The target is an ExsA-like N-terminal regulatory domain-containing protein from Paenibacillus.

Target sequence: MTMRSGKMVKAPHDLVKSPEKKGSLKLDGMSVIEFCFYTQGRKGTFFLQDHLLLIVKSGVYTVRFGDQKYMMRSNEMMFIHKSTGVEYEKTGEPDSDYILDYMMFFLNEKIVDEFLQFAGLKPISIKISMKERFRMKTLVSI

Starting minibinder sequence: MKTEKEKQREMFEEAALLIKDILIPVLRDPKKMKKFVKLFKKDGISEETIRELIYFLIGLVSFMKEKFEKQLKEE

Folding the sequences together gives this model.
């Protein structure tokens, strides 16, 4: 963690300053995809400015929200609603040489709205599902 | 030797493949869809809505890729 101890990281804005980031893809100056590679365990908190789809390639990414705990391993993904503050723990496993490799896909609302308009899609059910139907949902790889 | 643009393109393709590799099997296999529906049962989300969400995510990634390519061309 390159941020100050005990300070909440605002994702994706503050992630640009992280030393473990492998790369960032931006659209219209907004980070939409962050690739992260990490060789040491870390704990911290972050606050989501955009909806997040978190995908773990290797290692273990643990997220805590209240009394809920979610552990994500290789090929598992999780949706986390925007405006959520979560506690995280990043851990590599012996099987992966203690490497944590993961991707964050940020569903920026302006880009989402642009896509829906471009595609001529009816956005109501999708926006309702993203609004407050679920705060956090684990999407397990099969 | 790869350029920076080619590296960024490959990273975008990797992200798209990760999302599709998890979600497309759900669309193709009724047993996997049944498990997915069970995950959303208490949220009141139907199988039809789950299919809509999956198509949305796949389409969004494709749209972002086209937008990214246009951005690179102008830079």

All structures and outcomes are computed predictions, and none has been confirmed by experiment.

In the first round, changing binder isoleucine 22 to valine is predicted to have essentially no effect on binding. Both side chains rest against target Met77 from the binder's first helix, so the extra carbon of isoleucine appears dispensable. The starting design remains the baseline.

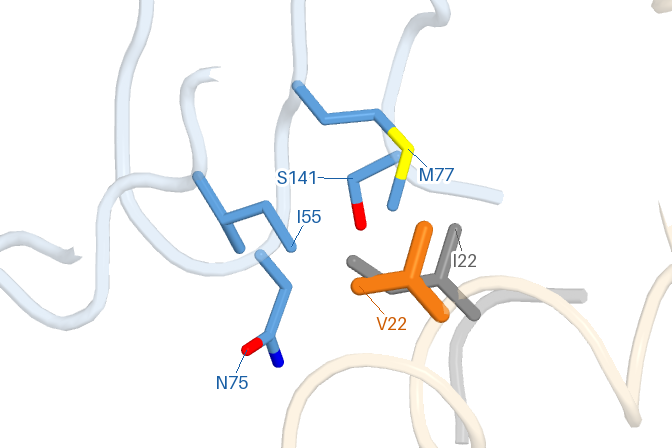
Isoleucine 22 (gray) to valine (orange), with target Ile55, Asn75, Met77 and Ser141 in blue. These views use one predicted model apiece and draw its polar contacts as dashes; the text follows the consensus of the predictions, so the two can differ.

Changing leucine 39 to glutamine in the second helix should leave predicted binding about the same. Leucine hydrogen-bonds to target Lys137 through its own backbone, while glutamine bonds to that lysine's backbone and lies against the residue. The arrangements seem comparable, and the baseline keeps leucine.

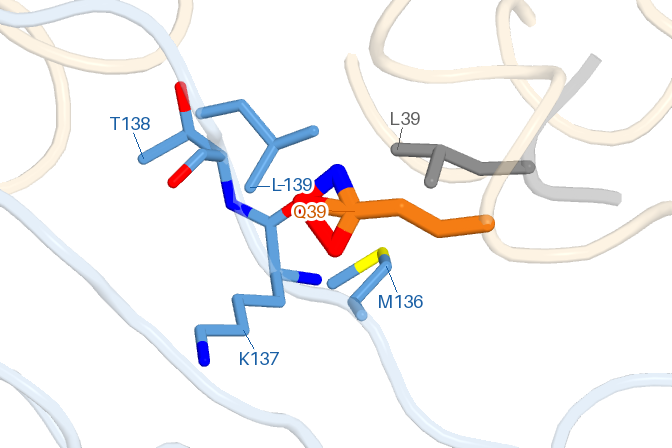
Leucine 39 to glutamine, with target Met136, Lys137, Thr138 and Leu139.

For binding to the target, phenylalanine 63 to leucine is predicted to be very harmful. From the third helix, Phe63 meets target Glu114, Phe115 and Phe118, whereas leucine no longer reaches Phe118. Losing this aromatic contact probably outweighs gains elsewhere, such as binder Leu60 meeting target Ile111. Phe63 stays.

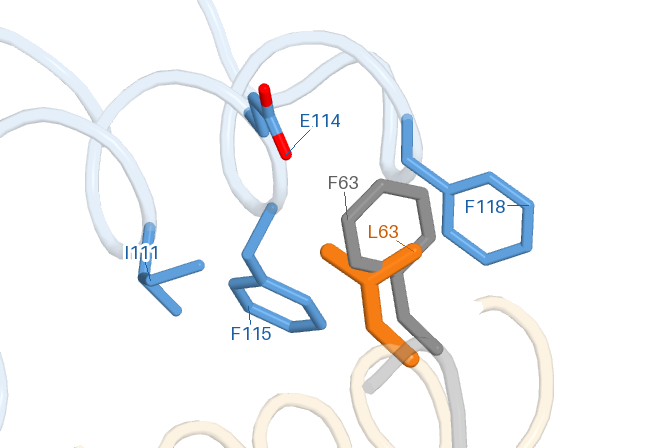
Phenylalanine 63 to leucine, with target Ile111, Glu114, Phe115 and Phe118.

The computed reading on leucine 18 to isoleucine is probably no real difference in affinity. Both isomers contact target Ile55 and Lys57 from the first helix, suggesting that this site tolerates either branching pattern. The baseline is unchanged.

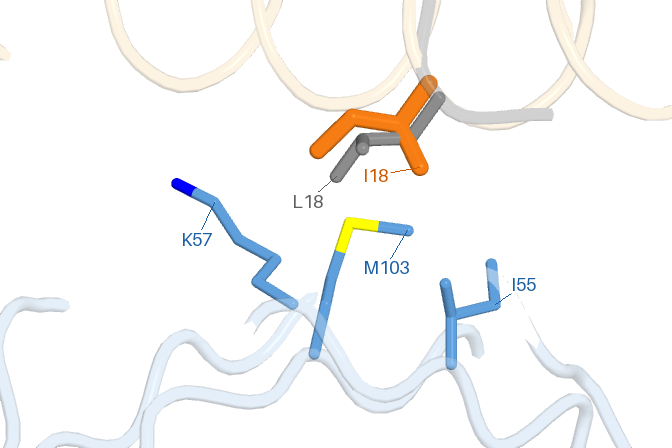
Leucine 18 to isoleucine, with target Ile55, Lys57 and Met103.

Lysine 20 to leucine improves predicted binding. Neither residue at this first-helix position holds a consistent contact with the target. Elsewhere, binder Met11 gains target Ser24 and binder Leu18 gains target Phe35, while binder Val61 loses target Phe105. Leucine may help the binder's helices settle together, but the contacts do not establish a cause. Leu20 enters the baseline.

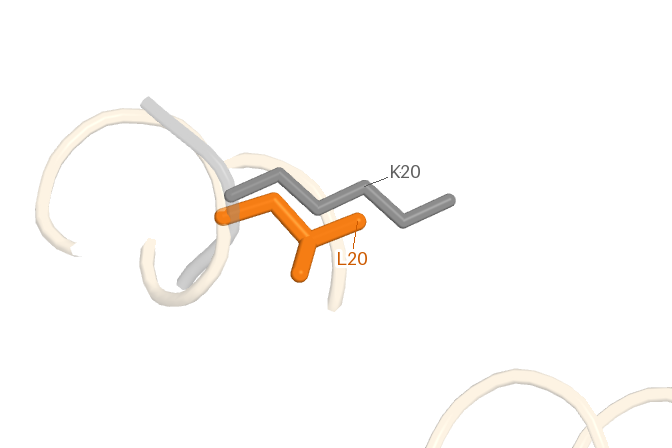
Lysine 20 to leucine, with no target residue close enough to be drawn.

Introducing the replacement of phenylalanine 12 to glutamate is expected to make binding much weaker. In the first helix, Phe12 lies against target Leu25 and Ile33. Glutamate keeps only Leu25, and binder Leu18 also separates from target Phe35. The likely cost is that a charged group, which favors water, now faces a hydrophobic patch. The baseline retains Phe12.

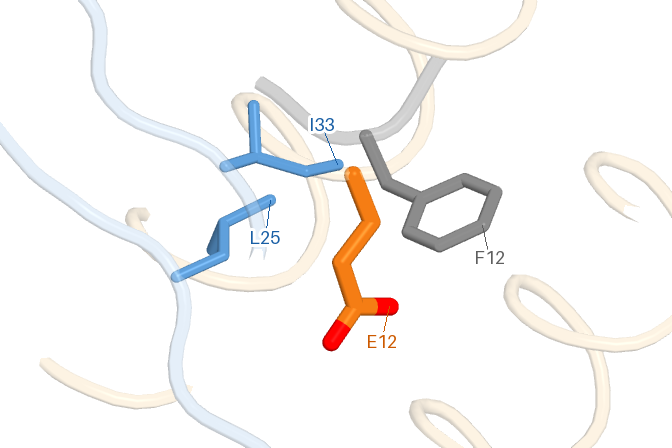
Phenylalanine 12 to glutamate, with target Leu25 and Ile33.

For modelled binding, phenylalanine 56 to leucine is inconsequential. This third-helix position trades target Val112, Phe115 and Leu116 for target Leu121, and binder Met11 picks up target Ile33. The new hydrophobic contacts may offset those lost. The replacement is not carried forward.

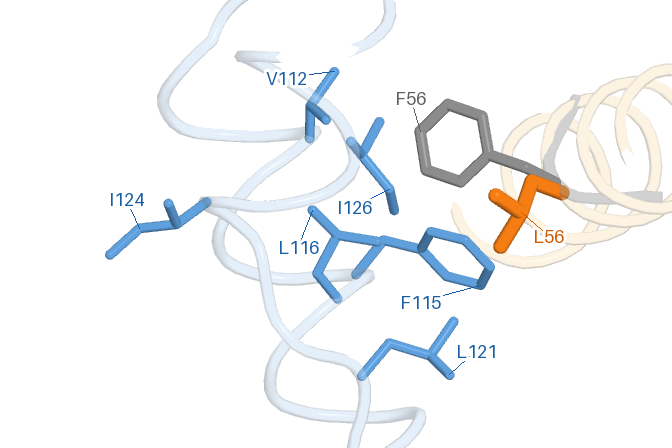
Phenylalanine 56 to leucine, with target Val112, Phe115, Leu116 and Leu121.

The prediction for glutamine 71 to aspartate points to a large loss in affinity. Near the end of the third helix, Gln71 hydrogen-bonds to the backbone of target Lys26 and Asp28 and leans on Leu27. Aspartate loses these interactions and brings its negative charge close to that of target Asp28, probably adding repulsion. Farther away, contacts rearrange, with binder Leu18 leaving target Phe35 and Ile55. Gln71 is kept.

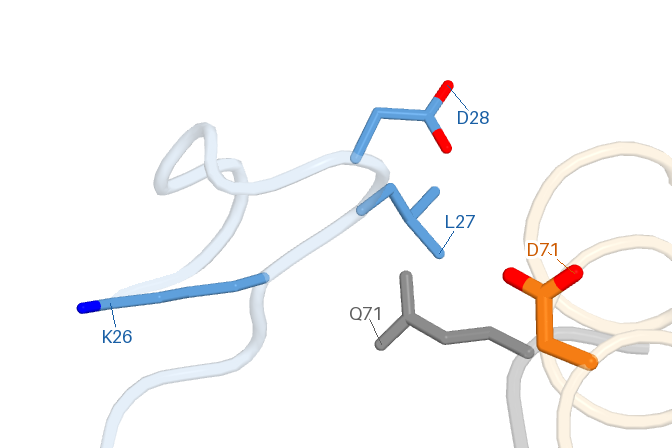
Glutamine 71 to aspartate, with target Lys26, Leu27 and Asp28.

Leucine 53 to tryptophan has no appreciable effect on computed binding. Leu53, in the third helix, only grazes target Ile126, and tryptophan makes fuller contact with the same residue. That added contact seems to be worth little, and the baseline stands.

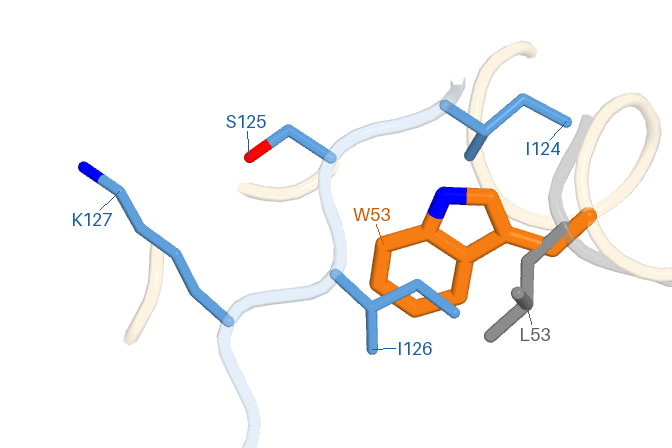
Leucine 53 to tryptophan, with target Ile124, Ser125, Ile126 and Lys127.

Changing lysine 32 to arginine should make modelled binding no different. Lys32 touches target Ile142 from the second helix, while arginine preserves the charge but finds no stable partner on the target. The lost contact appears minor, and lysine remains.

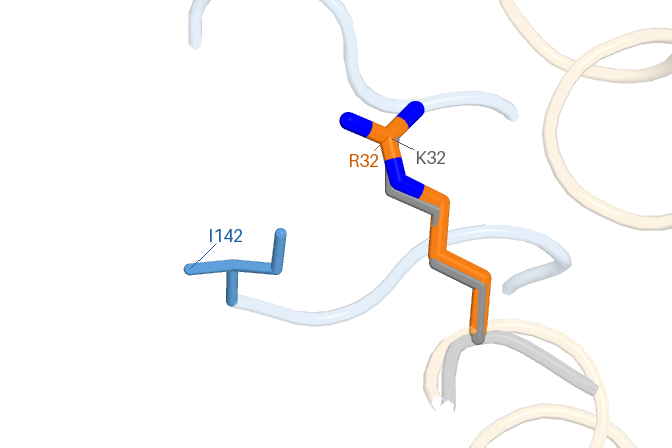
Lysine 32 to arginine, with target Ile142.

For binding to the target, glutamine 71 to arginine is predicted to be harmful. Arginine merely brushes target Lys26, giving up glutamine's backbone hydrogen bonds and its contact with target Leu27. Since either charge does worse here, the loss of glutamine's fit is the likely common cause, and repulsion may explain the larger penalty for aspartate. The baseline again keeps Gln71.

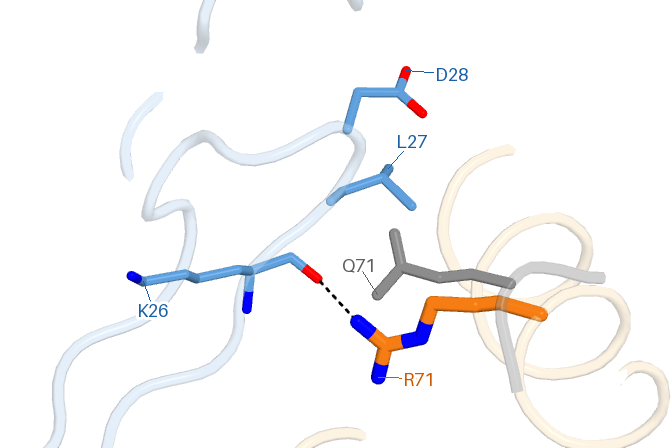
Glutamine 71 to arginine, with target Lys26, Leu27 and Asp28.

The computed reading on leucine 53 to phenylalanine is a probable gain in affinity. Where leucine only skims target Ile126, phenylalanine settles among target Phe79, Met130 and Phe134. Other contacts shift too: binder Thr49 gains target Phe134 and binder Phe12 gains target Phe105, while binder Leu39 loses its hydrogen bond to target Lys137. Tryptophan brings no such benefit, so the advantage probably comes from a ring of the proper size and shape for this hydrophobic pocket. Phe53 joins Leu20 in the baseline.

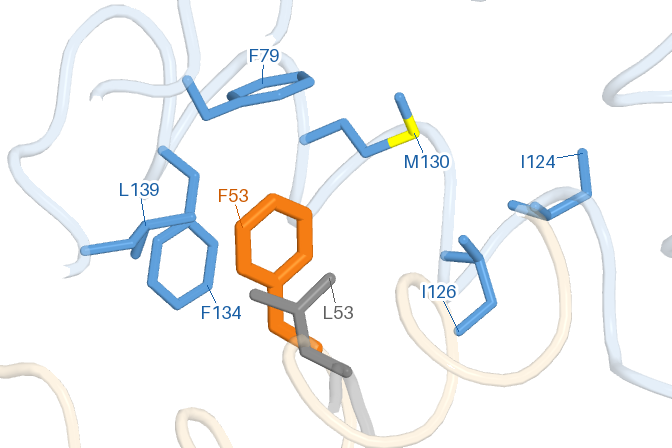
Leucine 53 to phenylalanine, with target Phe79, Ile126, Met130 and Phe134.

In the next round, alanine 15 to glutamate greatly weakens predicted binding. The small Ala15 side chain in the first helix nestles against target Ile33, Phe35, Met103 and Phe105. Glutamate keeps only Phe35 and forms a salt bridge with target Lys57. The binder also shifts on the target, drawing its Gln8 and Met11 away from target Leu25. This snug, nonpolar site apparently cannot hold a larger, charged residue, and the salt bridge does not compensate. Ala15 stays.

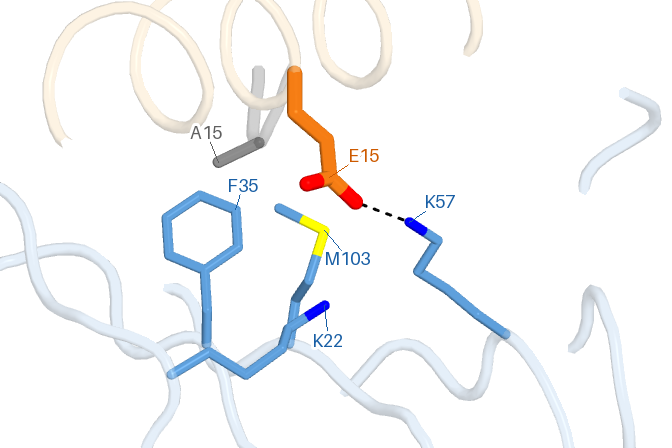
Alanine 15 to glutamate, with the old binder laid onto the new pose beside target Lys22, Phe35, Lys57 and Met103.

Changing isoleucine 45 to valine is expected to leave binding much as it is. In the loop between the second and third helices, Ile45 contacts target Arg133 and Phe134, and valine reaches only Arg133. The baseline's Thr49 and Phe53 also touch target Phe134, which may make the loss easy to absorb. Isoleucine is retained.

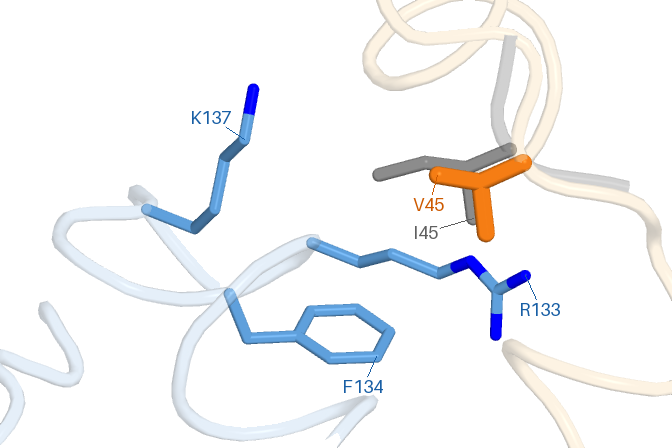
Isoleucine 45 to valine, with target Arg133, Phe134 and Lys137.

For predicted binding, valine 26 to threonine is of little consequence. Neither side chain engages the target consistently from this first-helix position, so exchanging a methyl for a hydroxyl presumably leaves the interface undisturbed. The baseline keeps valine.

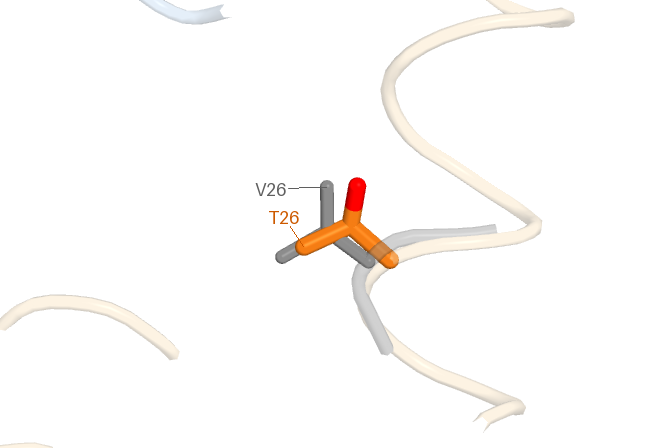
Valine 26 to threonine, with no target residue near enough to be drawn.

The prediction for phenylalanine 63 to tyrosine is probably no real change in affinity. Tyrosine preserves the contacts with target Glu114, Phe115 and Phe118. Together with the leucine round at this position, this suggests that the aromatic ring matters and that a hydroxyl is tolerated without adding anything. Phe63 remains.

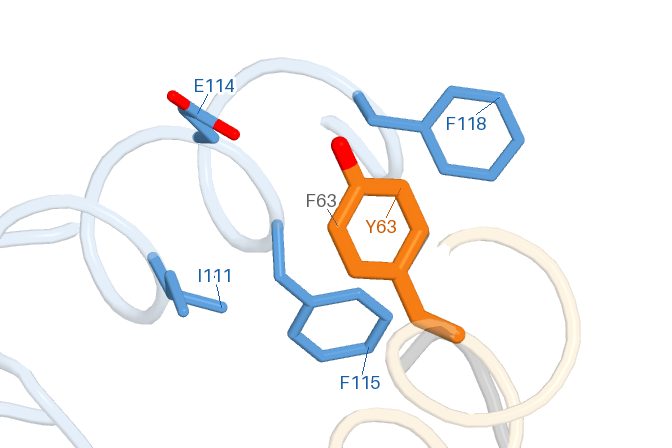
Phenylalanine 63 to tyrosine, with target Ile111, Glu114, Phe115 and Phe118.

The best design carries lysine 20 to leucine and leucine 53 to phenylalanine. It is predicted to bind far better than the starting design, and its interface is modelled with confidence.

Final sequence: MKTEKEKQREMFEEAALLILDILIPVLRDPKKMKKFVKLFKKDGISEETIREFIYFLIGLVSFMKEKFEKQLKEE

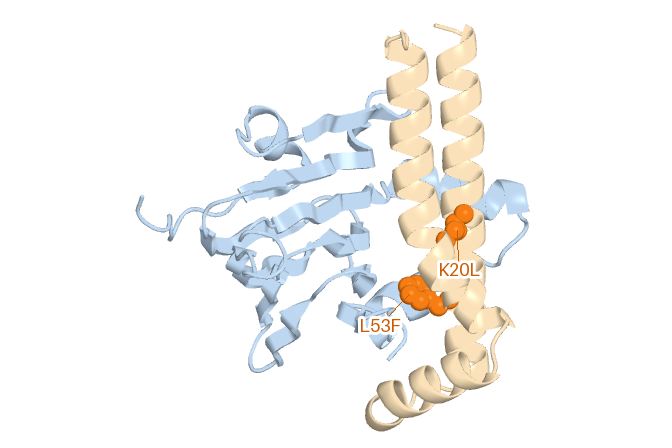
The whole final complex, with the target in pale blue, the binder in pale orange and the replaced side chains, Leu20 and Phe53, as orange spheres.

Against this target, the predictions favor a broad hydrophobic face formed mainly by the binder's first and third helices. The first helix does best with a large nonpolar residue at position 12, facing target Leu25 and Ile33, and a small one at position 15. The third favors phenylalanine at 53 for the pocket of target Phe79, Met130 and Phe134, phenylalanine or tyrosine at 63 to reach target Phe118, and glutamine at 71 to bond with the target backbone. Leucine is preferred to lysine at binder position 20, apparently for indirect reasons.

The replacements tried at binder positions 18, 22, 26, 32, 39, 45 and 56 make little predicted difference, as does tryptophan in place of leucine at 53. The predictions disfavor glutamate at 12 or 15, the loss of the ring at 63, and either aspartate or arginine at 71.